The target is a bacterial ParE-like toxin domain protein from a type II toxin-antitoxin system: MYRRFISNSAKRSIKKLPLTVRKILFKETEIIERNPYAGEKLSSSLSFLYSFHFSINSIAYRAVYTVNEEKKEITFHLVGVRENFYEKVRRLFR

The starting binder is a nanobody (VHH), numbered sequentially along its chain: EVQLVESGGGLVKPGGSLRLSCAASGFPVRYLTLAWFRQAPGKEREFVSAIGGDGRTDYADSVKGRFTISRDNAKNSLYLQMNSLRAEDTAVYYCAADYAFPPLDDYDYWGQGTLVTVSS

Predicted complex (target, then binder):
């Protein structure tokens, strides 16, 4: 089992979501604690990140995270709707 | 939003025991980091104990070995078992919660507090 951490940037993005969406987000991402590679590895300069894809009421969401295999930790960095999501990720990690 | 309500405070003699409870509503506590803080009259609020969603606990040095933090996900509640109470434990005790696993004092949600008085 991997321990879940949520960065300050992820917390800010989560708080922009409706409470019902937040509850579903936490439930849908539980699988990453058991299988940290359930998400899709990003490419190029962002290859240290994984992106987990899920939908709530037909709205597509993304959650990006890092995996620390030595400590068995996962850290979420940003959550949001699919539109312009990876532009926001690039700004966060520039 | 997350709402927190503390209970179980009261008057107790030195050496006694007390169990505080914090009922959470609006969000499952299993996904939260939960903590107890306390504030004595005329002092700044100080960290007492925290428990993460994964069950990892942390304690202030002044309470280690005497206080035990726990949670019950089914009841959506947080607890603090306080043993071997001392006069310096007199304070208003606050329940706190956060989505992240933050630094000790950076919690977004707070209860109203419950008073614990340790006196002869």
């Amino acid at each position: 089992m991997y321990r879940r951490f949520i960065s300050n940037s992820a917390k800010r993005s989560i708080k922009k979501l409706p409470l019902t969406v937040r509850k579903i987000l936490f439930k849908e991402t539980e699988i990453i604690e058991r299988n940290p590679y359930a998400g899709e590895k990003l490419s190029s300069s962002l290859s240290f990140l994984y992106s987990f894809h899920f939908s709530i009421n037909s709205i597509a969401y993304r959650a990006v995270y890092t995996v620390n295999e030595e400590k068995k930790e996962i850290t979420f960095h940003l959550v949001g709707v699919r539109e312009n999501f990876y532009e926001k990720v690039r700004r966060l990690f520039r | 939003e997350v709402q927190l309500v503390e209970s179980g405070g009261g008057l107790v003699k030195p050496g006694g025991s007390l169990r505080l409870s914090c009922a959470a509503s609006g969000f499952p506590v299993r996904y939260l980091t939960l903590a107890w803080f306390r504030q004595a009259p005329g002092k700044e609020r100080e960290f007492v104990s925290a428990i993460g969603g994964d069950g990892r606990t942390d304690y202030a040095d002044s309470v280690k070995g005497r206080f035990t933090i726990s949670r019950d996900n089914a009841k959506n509640s947080l607890y603090l078992q306080m043993n071997s109470l001392r006069a310096e434990d007199t304070a208003v005790y606050y329940c706190a919660a956060d989505y992240a696993f933050p630094p000790l004092d950076d919690y977004d949600y707070w209860g109203q507090g419950t008073l614990v008085t340790v006196s002869s």

The site combines a target strand, Arg3 to Ile6, with helices bearing hydrophobic Ile14, Leu19, Leu25 and Phe26 among charged residues. At the start, the binder's CDR1 rests on the helical surface and CDR2 lies by target Arg3. CDR3 reaches the strand and forms salt bridges with target Lys11 and Lys15. All structures here are modeled, and every outcome is a prediction drawn from them rather than a measurement.

Step 1 makes Y31H in CDR1, and predicted binding is reduced. Binder Tyr31 lies against target Phe26 and hydrogen-bonds to target Glu30. The histidine variant cannot be placed reliably, so its contacts are unknown. The starting design remains the current lead.

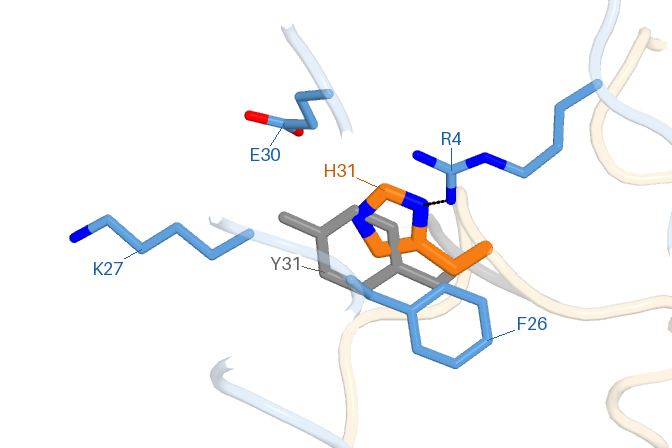
Y31H beside target Phe26, Lys27 and Glu30, with the old side chain gray, the new one orange and target residues blue. Throughout, dashed lines are the polar contacts of just the one model drawn; the description keeps to bonds found in a majority of the models.

Step 2, R30E+R56L+Y99F+A100F, is predicted to bind more tightly and becomes the current lead. In CDR3, Ala100 meets only target Ile6, whereas Phe100 also reaches Arg4, Phe5, Phe26 and Phe76. Neighboring binder Phe101 gains backbone hydrogen bonds to target Arg4 and Ile6. In CDR2, Leu56 removes a positive charge beside target Arg3, which now pairs with binder Asp58. Binder Phe99 rests against target Arg22 without the tyrosine's hydrogen bond, and binder position 30 stays peripheral. Better packing and less repulsion are plausible causes, but this step cannot separate them.

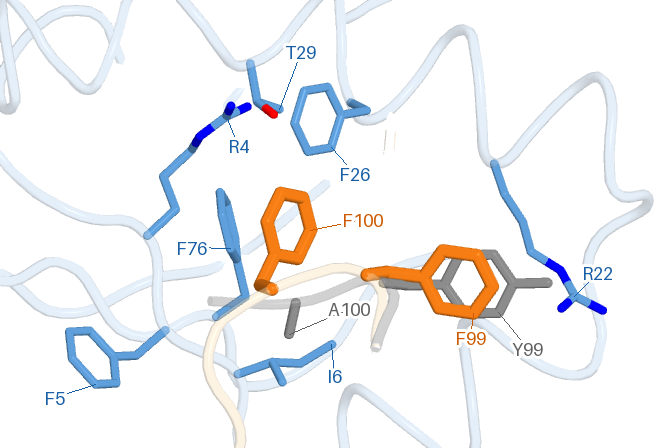
A100F and Y99F near target Ile6, Arg22, Phe26 and Phe76, with the old binder laid onto the new pose.

With F100S in step 3, predicted affinity is much lower. Serine hydrogen-bonds to the backbone of target Ile6, but the binder shifts and its Asp58 loses the salt bridge to target Arg3. A small polar group apparently cannot replace a ring that spans strand and helix.

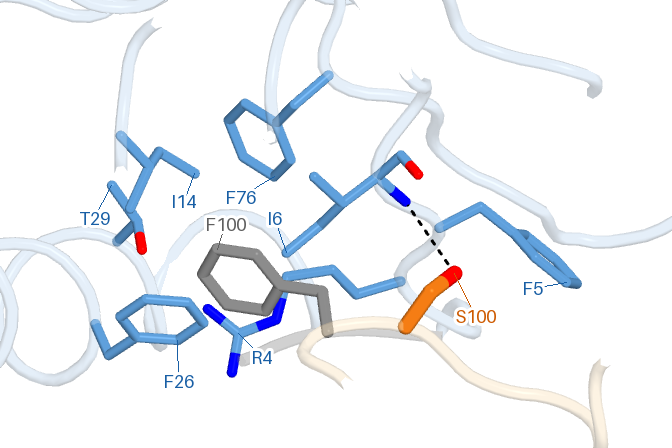
F100S among target Phe5, Ile6, Ile14, Phe26 and Phe76.

Step 4 tests F101R in CDR3, which scores far below the current lead. Binder Phe101 lies against target Arg3 and Phe5 while its backbone pairs with the strand. No dependable model emerges for the variant, though a positive charge beside target Arg3 would plausibly be repelled.

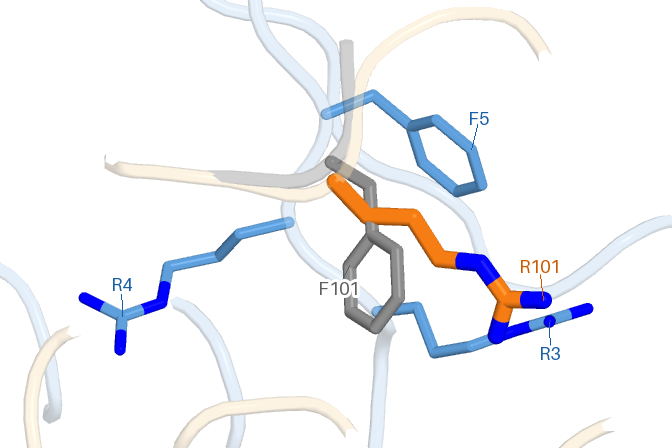
F101R beside target Arg3, Arg4 and Phe5.

In step 5, F100G is computed to be strongly unfavorable. Glycine only grazes target Ile6, and the binder shifts, again separating its Asp58 from target Arg3. As with serine, the likely cause is the loss of the ring's hydrophobic packing.

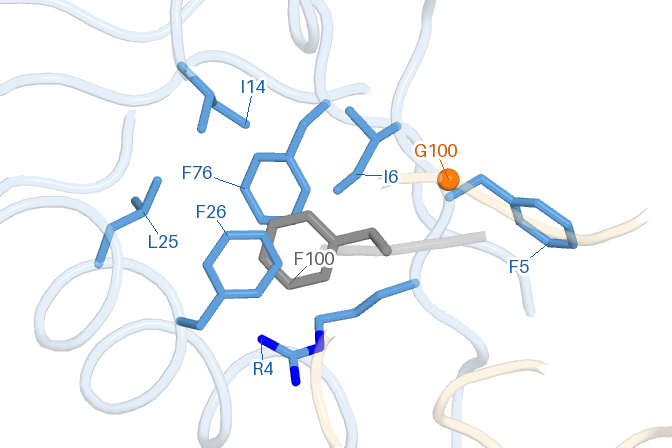
F100G among target Ile6, Ile14, Leu25, Phe26 and Phe76.

Step 6 introduces G52P in CDR2, and predicted binding is greatly reduced. Binder Gly52 has little contact with target Arg3, and the variant has no trustworthy placement. Contacts do not explain the loss, but proline may forbid a backbone shape the loop needs.

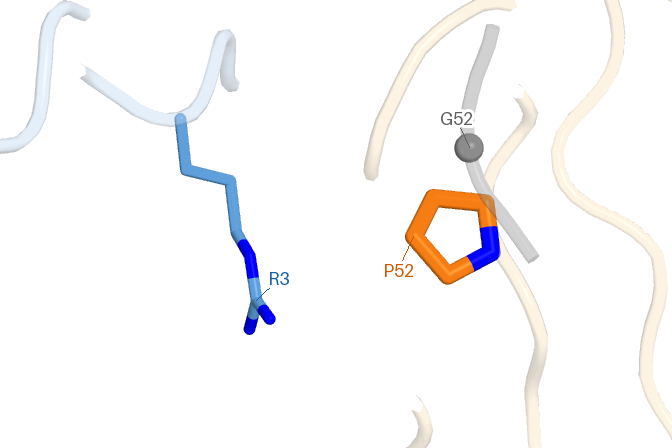
G52P near target Arg3.

Step 7, F100G+D106G, is predicted to bind more weakly. The ring's packing again disappears and the binder moves, while CDR3 position 106 loses its backbone hydrogen bond to target Lys11. The penalty is milder than for F100G alone, for no reason evident in the contacts.

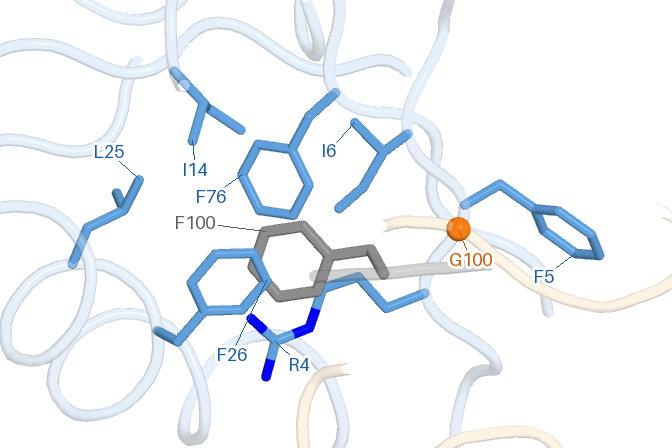
F100G, from the paired substitution, among target Ile6, Leu25, Phe26 and Phe76.

For P103G in step 8, predicted affinity is far lower. This CDR3 proline only brushes target Ile6 and Asn8, yet the variant cannot be positioned with confidence. Proline restricts a backbone and glycine frees it, so binder Pro103 may hold the nearby aromatic residues in place.

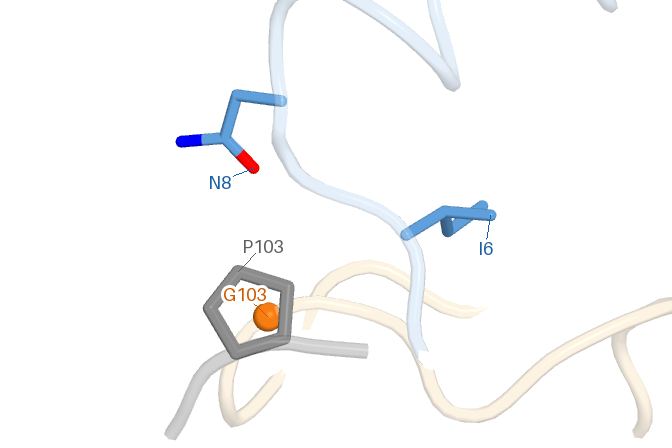
P103G near target Ile6 and Asn8.

Step 9 makes D54K in CDR2, which scores above the current lead and replaces it. Binder Asp54 pairs with target Arg3 but sits near the negative charge of target Glu33. Lysine instead lies against target Glu30, and binder Phe99 gains contact with target Leu25 and Phe26. A better match to this acidic patch seems to outweigh the nearness of target Arg34 and a lost salt bridge between binder Glu1 and target Arg22.

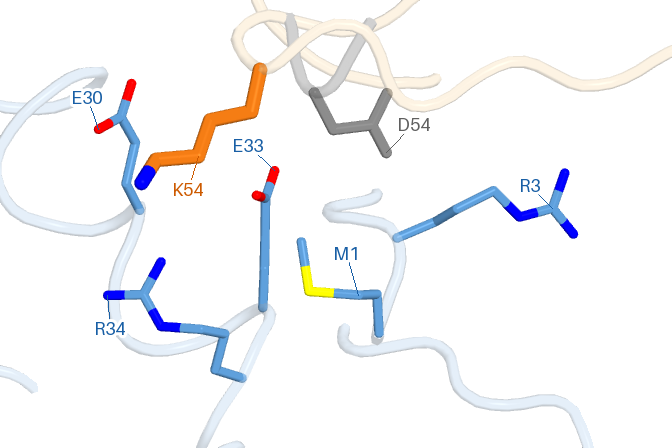
D54K among target Arg3, Glu30, Glu33 and Arg34.

In step 10, the G53V variant is predicted to bind much more weakly. Gly53 in CDR2 makes only glancing contact with target Phe26, and the valine variant yields no reliable complex. A branched side chain may crowd the interface or distort the loop.

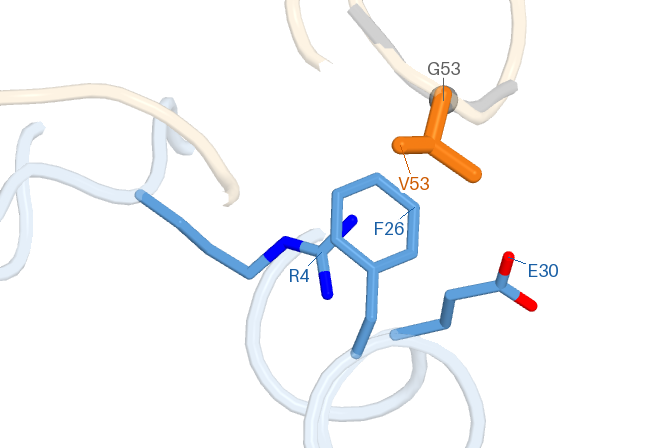
G53V near target Arg4, Phe26 and Glu30, with the variant laid onto the earlier design's pose.

Step 11 tests D106N in CDR3; predicted binding is improved, and the substitution is carried forward. Asparagine keeps the backbone hydrogen bond to target Lys11, packs against that residue and adds a hydrogen bond to target Asn8. The amide can donate as well as accept hydrogen bonds, which may suit this spot better than a negative charge.

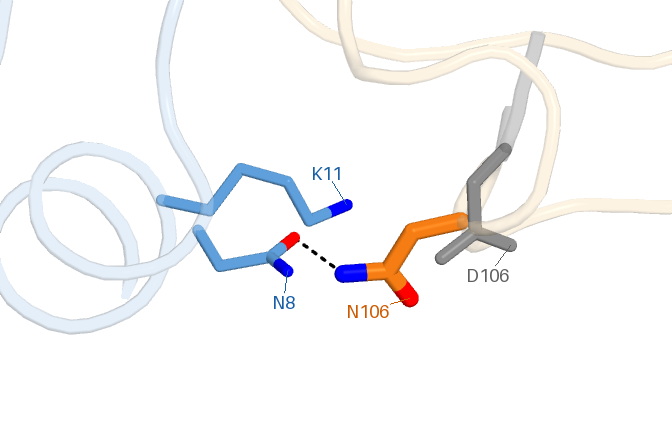
D106N beside target Asn8 and Lys11.

F101L, in step 12, is computed to be strongly unfavorable. Leucine retains contact with target Arg3 and Phe5, as well as the backbone pairing, so the local contacts do not account for so large an effect. Elsewhere, binder Lys54 loses contact with target Phe26 and a salt bridge it has by now formed with target Glu30. The flat ring may seat the binder in a way that leucine cannot.

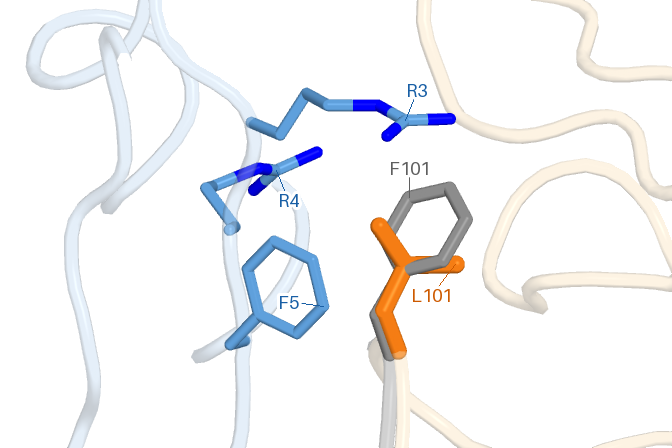
F101L beside target Arg3, Arg4 and Phe5.

Step 13 makes P28L+D58E, and predicted affinity is lower. In CDR1, Leu28 extends the proline's contact with target Lys23 to Arg22 and Phe26. In CDR2, Glu58 keeps the salt bridge to target Arg3 but approaches target Glu73. Repulsion there or a looser CDR1 could be responsible; neither substitution is tested alone.

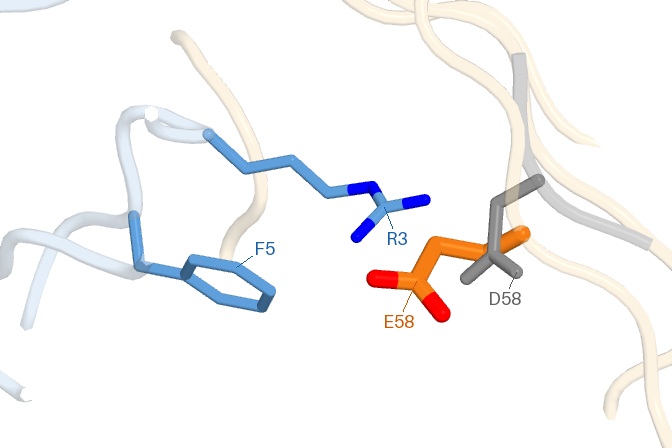
D58E beside target Arg3 and Phe5.

Step 14, E30V+F99Q+F101D+P102M, scores far below the current lead. It replaces the CDR3 residues that meet target Arg22, Arg3, Phe5 and Ile6, along with a peripheral CDR1 residue. Loss of the aromatic rings is a reasonable suspect, but the variant has no credible bound model and the blame cannot be assigned.

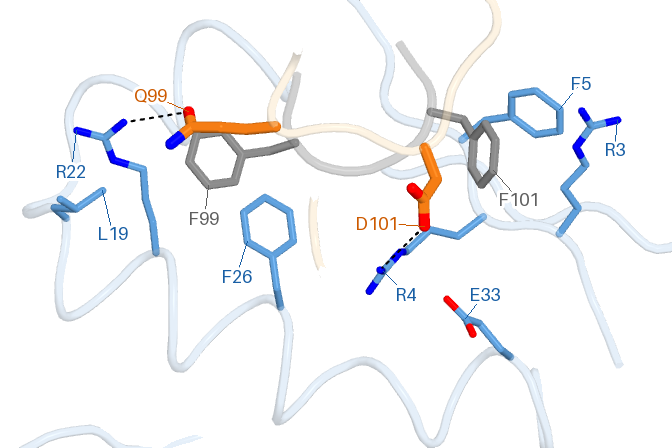
F101D and F99Q near target Arg3, Phe5, Arg22 and Phe26.

With K54D+P103G in step 15, predicted binding is sharply reduced. Binder Asp54 trades the salt bridge with target Glu30 for one with Arg3 and again lies near target Glu33. Binder Gly103 hardly meets the target, and adjacent Pro102 loses contact with target Ile6. Steps 8 and 9 suggest that both substitutions contribute.

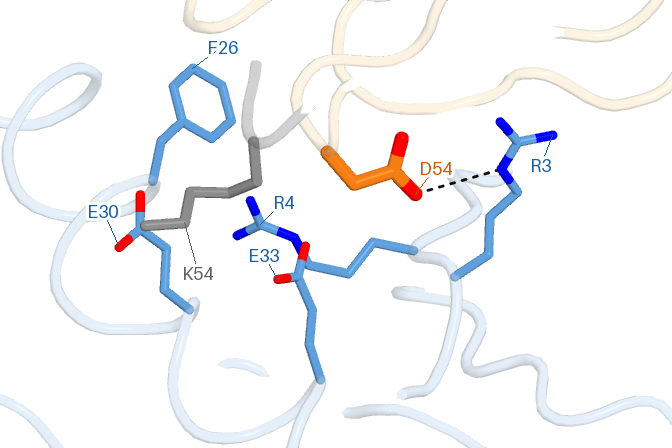
K54D among target Arg3, Phe26, Glu30 and Glu33.

Step 16 introduces F27W in CDR1, and the variant is predicted to bind more weakly. Both rings lie against target Leu19 and Lys23. The larger one finds no new partner, and the contacts leave the decline unexplained.

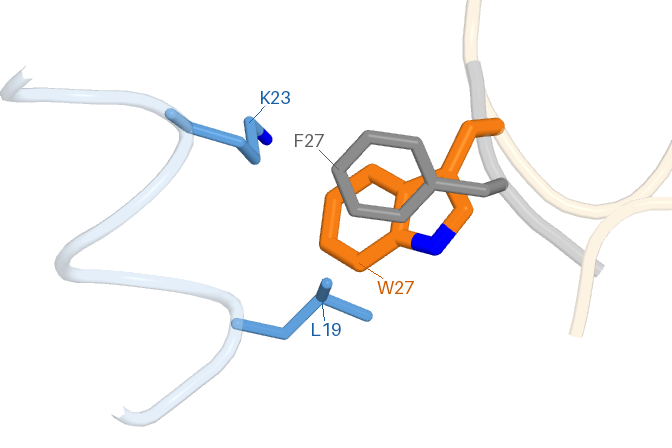
F27W beside target Leu19 and Lys23.

For F27N+Y31F in step 17, predicted affinity is higher, making this variant the current lead. Binder Asn27 gives up most of the packing against target Leu19 and Lys23. Binder Phe31 stays on target Lys23 and Phe26 but leaves Lys27, while binder Asn106 gains a further hydrogen bond to target Lys11. The ring at position 27 and the hydroxyl at 31 thus appear dispensable together, although neither substitution can be credited alone.

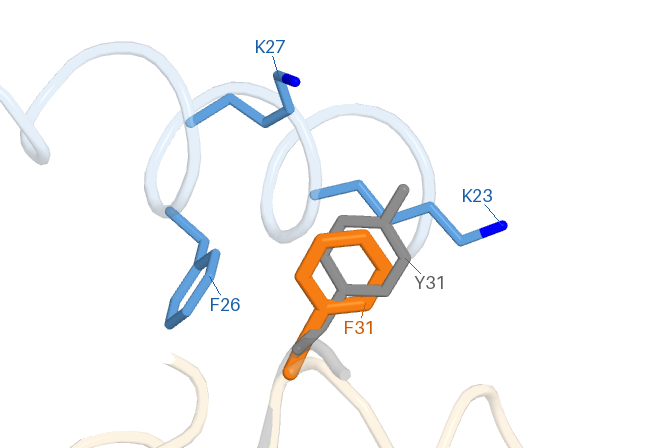
Y31F beside target Lys23, Phe26 and Lys27.

Step 18, F31M+F101D, is computed to be highly unfavorable. Binder Met31 keeps the same target partners. Binder Asp101 preserves the backbone pairing and even forms a salt bridge with target Arg3, but its packing shrinks to target Phe5. Given the result for F101L, loss of the ring at 101 is the likelier cause, though methionine may contribute.

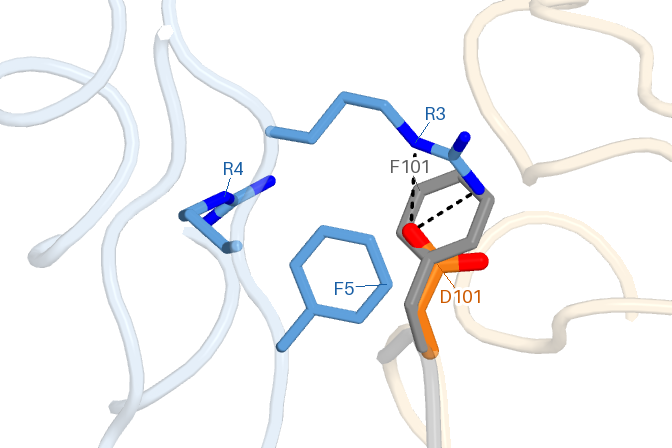
F101D beside target Arg3, Arg4 and Phe5.

The best design comes from step 17 and carries F27N+R30E+Y31F+D54K+R56L+Y99F+A100F+D106N. Its interface is modeled with confidence, and it is predicted to bind much more tightly than the starting nanobody.

Its sequence is: EVQLVESGGGLVKPGGSLRLSCAASGNPVEFLTLAWFRQAPGKEREFVSAIGGKGLTDYADSVKGRFTISRDNAKNSLYLQMNSLRAEDTAVYYCAADFFFPPLDNYDYWGQGTLVTVSS

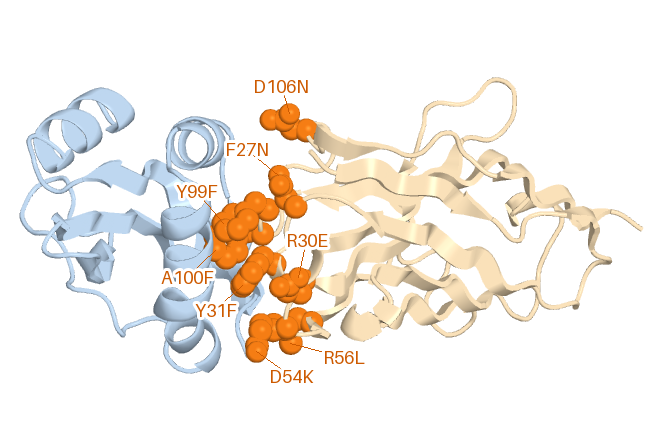
The whole final complex, with the target pale blue, the binder pale orange and side chains that differ from the start shown as orange spheres.

Against this target, the predictions favor an aromatic center in CDR3. Binder Phe100 fills the hydrophobic patch formed by target Ile6, Ile14, Leu25, Phe26 and Phe76. Binder Phe101 covers target Arg3 to Phe5 while pairing with the strand's backbone. Binder Phe99 and Phe31 extend the packing around target Phe26.

Around this center, they favor polar groups matched to their neighbors. The binder offers Lys54 to target Glu30, Asp58 and uncharged Leu56 to target Arg3, and Asn106 to target Asn8 and Lys11. Binder Asp98 and Asp108, which are never varied, pair with target Lys11, and the latter also with Lys15.

The predictions argue against small residues at binder position 100, nonaromatic replacements at 101, a return to aspartate at 54, histidine at 31 and tryptophan at 27. They also favor keeping binder Gly52, Gly53 and Pro103, which make little contact but probably shape the loops that do.